# Recognition of a ribonuclease P protein by a nanobody

An arginine near the C-terminus of the target offered a positive charge at one edge of a largely helical site, where small nonpolar side chains lay among charged ones. The target was the ribonuclease P protein component from Desulfobulbaceae, and the binder was a 119-residue nanobody.

Target sequence: MQRSGQRNSKRLRKTGEFNRVYRNGARLYGKGFTLVYLRDEQSDNRVSESRLGISVPRKVGNAVQRNRIKRIIREAFRLHREVFPQYSDIVFAVRPGFPLTGMQAVRDAVAVLITRGMK

Starting nanobody: QVQLVESGGGLVQAGGTLKLSCAASGSISNFLVMAWYRQAPGKQRELVASITISGTTDYADSVKGRFTISKDNAENTLYLRMNSLKPEDTAVYYCKALKALNNKLYDYWGQGTQVTVSS

Here is the predicted structure of the unmutated complex.
């Protein structure tokens, strides 16, 4: 039974964590998704790593489709964290019509948003 | 370290065409995004166009249909073809590149080339 807790700090899981980001975060608008991020220094943890939460409402697709979307987004974050906002809690909010079908497409779409206007 | 050098700017009458080049000092084949920005006097620098490593392009609304971004990996050069130029396109144009290496994101900027569109 090896390790899995080593990665728990990299995900947003609780409704309160999502709501804090939605209330206070800056928004980057992509085709079929919104990236909401909140740059904070946590007083108890000086974590240099960003954390990712993913929201895929039922209107986006059936359970198989929604789980596949979550998987490619998580893979993009895992393999290409550098294109995502740094030192941030991030919500990747998917909307109906989400056009991205693979991890590289997600990476490229996020890189375009960062190029456009994250400050 | 990558150096970016823009060329092809100049004075052109409204309705005219210019082609900007951005020569990189090394390979551009693994840059995640390359982009053109512009800054008019008294205004903030703004994104004009971008192209991803996968070839996906994006344009500011003000230039859609008039400008075309492209790159040539063999020549390590980024291009911007500007058609139907307007006095409002007058600005210094900058080349930008984003490179991911060892989980870090590096950005590089050129020094800029002046474009002046006369009425």

All structures and binding effects described here came from computation rather than experiment. Numbering is sequential along each chain and follows no antibody scheme.

At the start, that arginine, Arg116, formed a salt bridge with binder Asp58. The binder's Val33, Tyr37 and Leu47 gathered around target Thr115, its Thr52 and Ser54 met target Asp108, and its Ala100 and Leu105 rested against target Glu82.

## Step 1: N103R

The N103R substitution was predicted to leave the nanobody better able to bind. In CDR3, Asn103 had only grazed target Glu82. The arginine lay against target Leu79 and hydrogen-bonded to its backbone, so the benefit probably came from longer reach, with no salt bridge evident. The variant became the current lead.

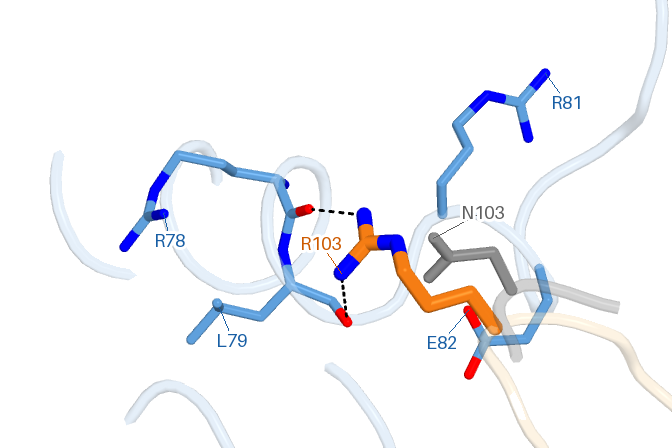
N103R, with the old side chain in gray, the new one in orange, and target Arg78, Leu79, Arg81 and Glu82 in blue. Throughout, dashed lines are the polar contacts of just the one model drawn; the text follows the consensus of the predictions, so the two can differ.

## Step 2: S50A

S50A was modelled as a probable improvement in binding. Ser50 in CDR2 had brushed target Val112, and alanine made no lasting contact, so the contacts did not explain the gain. Removing a poorly satisfied hydroxyl may have helped. Ala50 was carried forward.

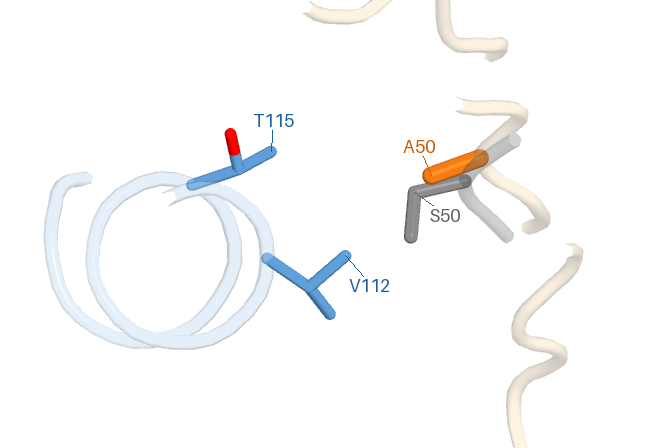
S50A beside target Val112 and Thr115.

## Step 3: L32Y

With L32Y, the interface was predicted to bind better. Leu32 in CDR1 had leaned on target Arg107 alone. Tyrosine kept that contact, extended across target His80, Glu82 and Val83, and hydrogen-bonded to the histidine and glutamate. A broad ring tipped with a hydroxyl appeared to suit this partly polar patch, and it was retained.

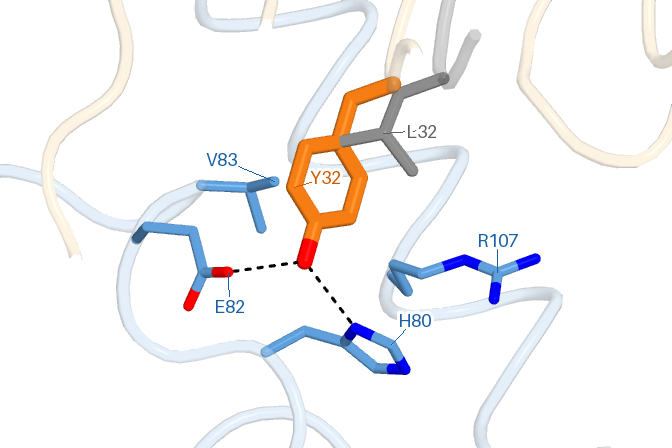
L32Y among target His80, Glu82, Val83 and Arg107.

## Step 4: I53L

Against the current lead, I53L roughly tied on predicted affinity. Ile53 in CDR2 had skimmed target Arg107 and Asp108, whereas leucine settled against the arginine. The closer fit brought no evident benefit, and isoleucine stayed.

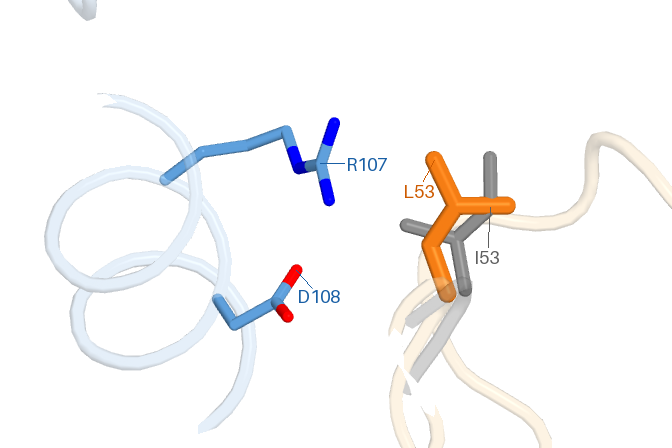
I53L beside target Arg107 and Asp108.

## Step 5: Y32L and T52R

When Y32L was paired with T52R, predicted binding became far worse. The variant could not be placed reliably on the target, leaving its contacts unknown. It gave up both the Tyr32 hydroxyl and CDR2 Thr52, which had hydrogen-bonded to target Asp108. Since earlier designs had accommodated Leu32, the bulky arginine may have added to the damage despite its complementary charge. Neither substitution was kept.

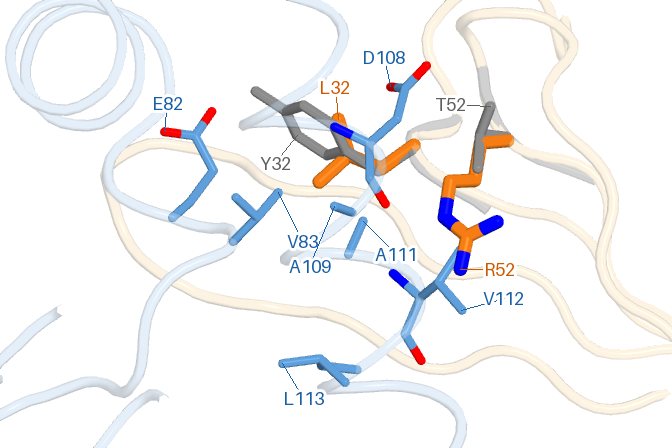
Y32L and T52R laid onto the earlier design's pose, near target Glu82, Val83, Asp108 and Val112.

## Step 6: D58E

The D58E variant was expected to bind about as well as the current lead. The longer CDR2 side chain preserved the salt bridge to target Arg116, although packing against target Val112 disappeared, as did a hydrogen bond from the binder's Tyr59 backbone to that arginine. Either acid apparently sufficed, and the lead was unchanged.

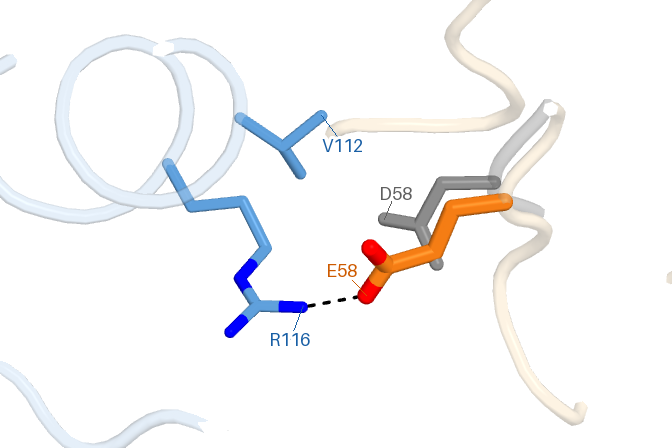
D58E beside target Val112 and Arg116.

## Step 7: Y32A and I53L

Y32A with I53L was modelled as a far worse binder. Ala32 scarcely reached target Val83 and lost the tyrosine's other contacts, while Leu53 again lay against target Arg107. Because I53L alone had been neutral, the loss pointed to removal of the tyrosine. The pair was discarded.

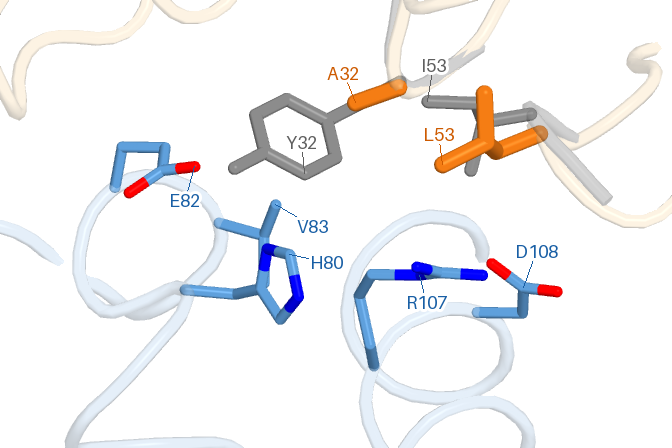
Y32A and I53L with target His80, Glu82, Val83, Arg107 and Asp108.

## Step 8: Y32R

For Y32R, the computed interface bound far worse. Arginine lost the hydrogen bonds to target His80 and Glu82 and brought its positive charge close to target Arg107. The binder's Tyr59 backbone also lost its bond to target Arg116. Repulsion probably compounded the missing contacts, and tyrosine stayed.

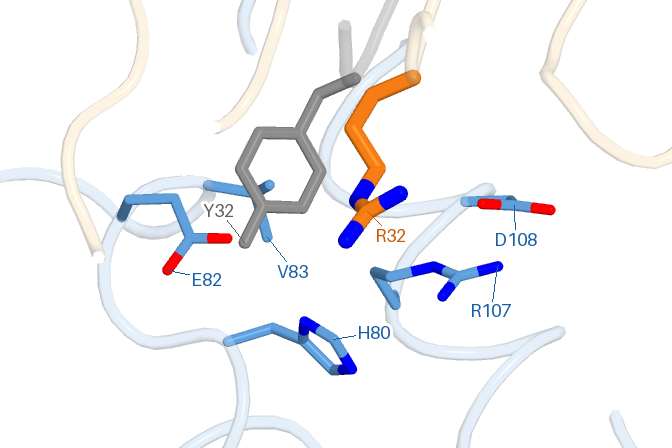
Y32R among target His80, Glu82, Val83 and Arg107.

## Step 9: D58E and D107A

Against the current lead, D58E with D107A won on predicted affinity. Glu58 again bridged to target Arg116 at the expense of the binder's Tyr59 backbone bond. In CDR3, Asp107 had made no stable contact, but alanine packed against target Met118. Binder Lys96 also gained hydrogen bonds to the backbone of target Thr115 and Met118, and binder Leu98 met that threonine.

Since D58E alone had been neutral, D107A was the likelier cause, although it was never tested separately. Removing the carboxylate may have let CDR3 settle against the nonpolar methionine. Both substitutions were carried forward.

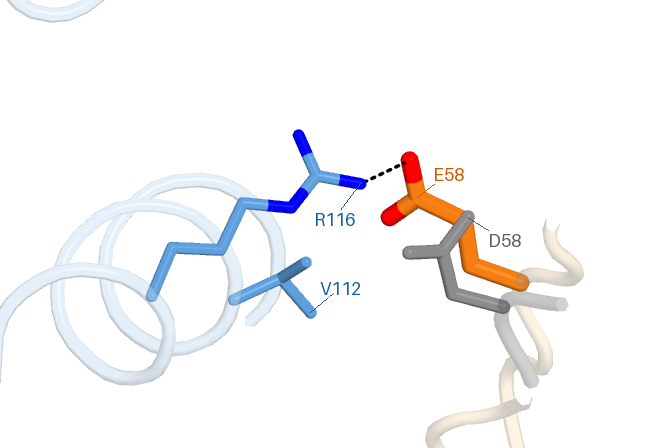
D58E with target Val112 and Arg116.

## Step 10: I53L

When I53L was tried on the new lead, predicted binding stayed about where it was. Leucine again turned a glancing contact with target Arg107 into packing, and binder Ser54 gained hydrogen bonds to target Arg107 and, through its own backbone, Asp108. These additions yielded no clear advantage, and the substitution was dropped.

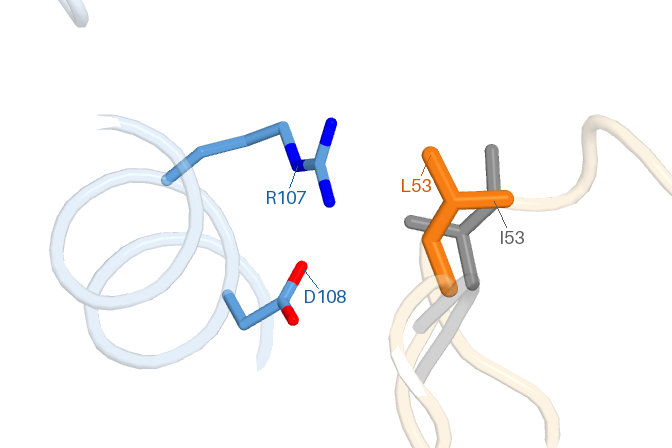
I53L near target Arg107 and Asp108.

## Step 11: L98M

L98M was predicted to leave the nanobody about as able to bind as before. In CDR3, methionine covered target Thr115 and Met118 as leucine had, suggesting that either nonpolar chain fitted. Binder Lys96 gained packing against target Thr115, while binder Leu105 lost target Val83. The lead retained Leu98.

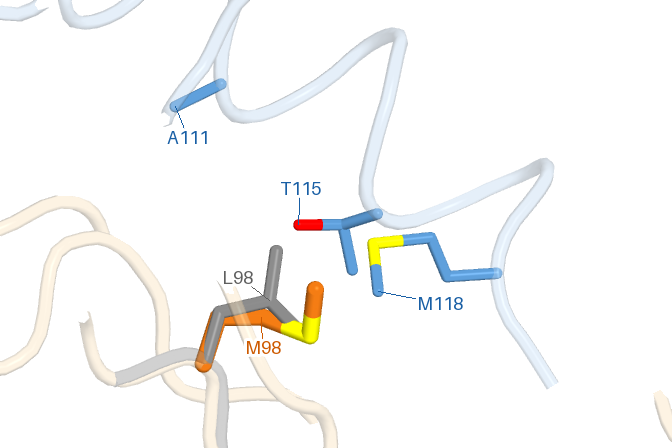
L98M beside target Ala111, Thr115 and Met118.

## Step 12: Y32K and L105P

Y32K with L105P was computed to be a much poorer binder. Lys32 touched target Val83 and formed a salt bridge with target Glu82, but lost target His80 and Arg107. In CDR3, Pro105 met target Gln86 in place of Glu82, Val83 and Met118, and its ring may have constrained the loop. Either substitution could have been costly, and neither was kept.

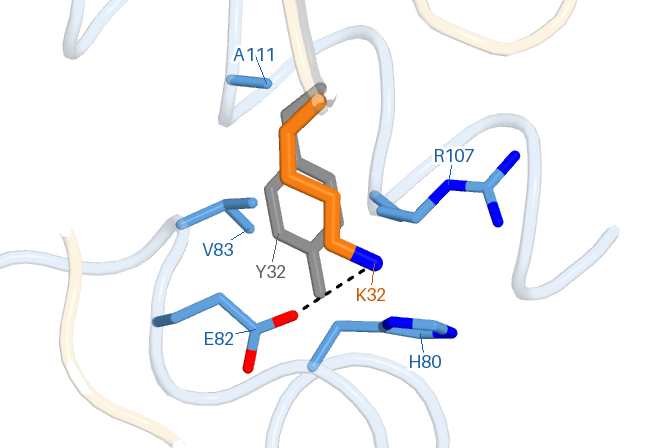
Y32K among target His80, Glu82, Val83 and Arg107.

## Step 13: K96L

With K96L, the modelled interface bound much as before. This CDR3 position kept its packing against target Met118 but lost its hydrogen bonds to the target backbone. Binder Tyr37 gained packing against target Thr115, and binder Leu105 lost target Val83 and Met118. The lysine's bonds seemed dispensable, perhaps because they only repaid the cost of shedding water. The lead was unchanged.

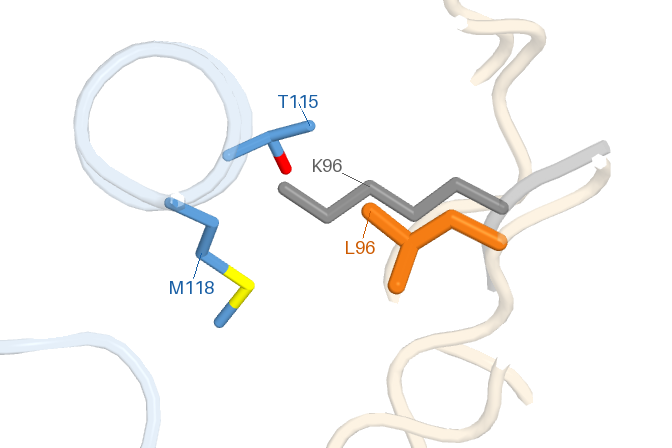
K96L beside target Thr115 and Met118.

## Step 14: T56I

T56I drew about level with the current lead on predicted affinity. Thr56 in CDR2 had hardly reached target Asp108, whereas isoleucine rested against it. Binder Glu58 gained contact with target Val112, and binder Leu105 lost target Val83. Nonpolar contact with an acid probably offered little, and threonine stayed.

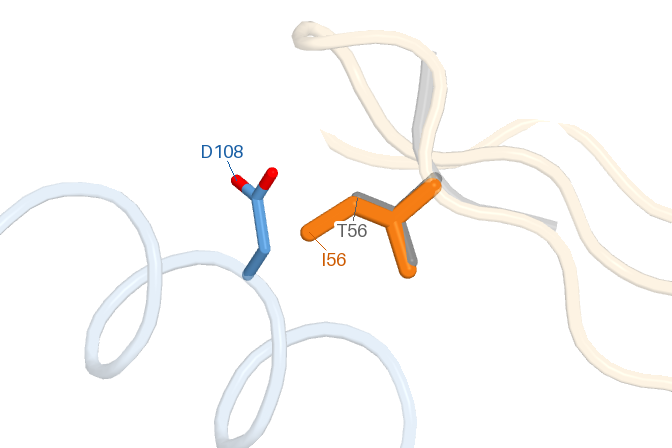
T56I beside target Asp108.

## Step 15: Y32E

When it came to Y32E, predicted binding worsened. Glutamate still touched target Val83 and formed a salt bridge with target Arg107, but it lost the tyrosine's hydrogen bonds and approached the like charge of target Glu82. Elsewhere, binder Thr56 and Glu58 gained contacts, while binder Leu105 and Ala107 lost some. With opposite charges flanking position 32, an acid apparently traded attraction on one side for repulsion on the other. Tyrosine was retained.

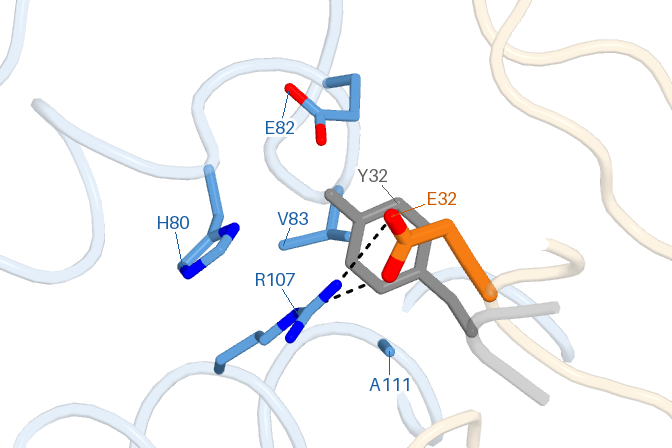
Y32E among target His80, Glu82, Val83 and Arg107.

## Step 16: Y32L and V33S

Y32L with V33S was predicted to leave the nanobody far less able to bind. No dependable binding geometry emerged. Besides removing the tyrosine, the pair put a small polar residue where CDR1 Val33 had covered target Ala111, Val112 and Thr115. Lost nonpolar packing plausibly contributed, but the two effects could not be separated. The variant was set aside.

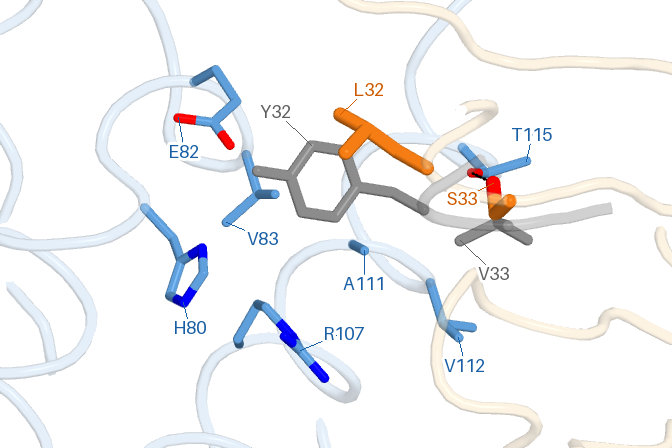
Y32L and V33S with target His80, Glu82, Ala111, Val112 and Thr115.

## Step 17: Y32L and L105F

Y32L with L105F was modelled as a much weaker binder. Leu32 retained only target Val83. Phe105 kept the former leucine's partners and added target Phe84 and Ile114. Whatever that wider packing was worth alone, it apparently could not make up for the missing tyrosine, and the lead stood.

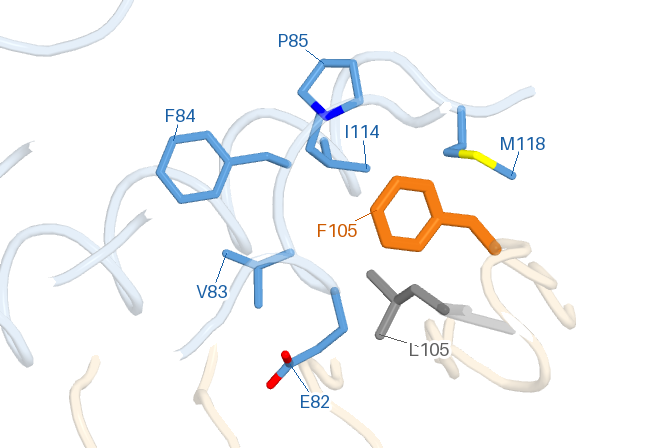
L105F among target Glu82, Val83, Phe84, Ile114 and Met118.

## The resulting design

The best design came from step 9 and carried L32Y, S50A, D58E, N103R and D107A. It was predicted to bind far better than the starting nanobody, with a confidently modelled interface.

Final nanobody: QVQLVESGGGLVQAGGTLKLSCAASGSISNFYVMAWYRQAPGKQRELVAAITISGTTEYADSVKGRFTISKDNAENTLYLRMNSLKPEDTAVYYCKALKALNRKLYAYWGQGTQVTVSS

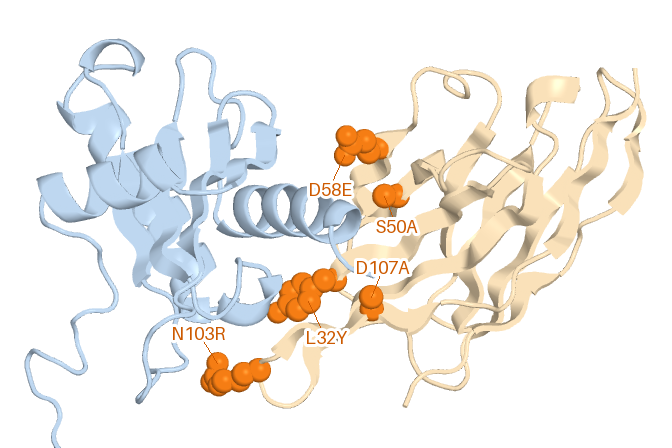
The final complex, with the target in pale blue, the binder in pale orange and the side chains that differ from the start as orange spheres.

## What the target asked of a binder

Above all, the predictions favored tyrosine at binder position 32, where it combined packing and hydrogen bonding across target His80, Glu82, Val83 and Arg107. Along the target's helix, the favored design placed nonpolar Val33 against Ala111, Val112 and Thr115, small hydroxyl-bearing residues at 52 and 54 beside Asp108, and an acid at 58 opposite Arg116. These helix contacts were less thoroughly tested.

Around target Met118, the predictions favored a nonpolar CDR3 surface: leucine or methionine at 98, leucine at 105, and alanine rather than aspartate at 107. Binder Ala50 and Arg103 were also favored, although neither was among the final interface's steady contacts. Positions 53, 56 and 96 tolerated the substitutions tried without benefit.

The clearest thing to avoid was replacing Tyr32, since every variant with a small, aliphatic or charged residue there had poorer predicted binding. T52R, V33S and L105P also warranted caution, though each was tried only alongside loss of the tyrosine.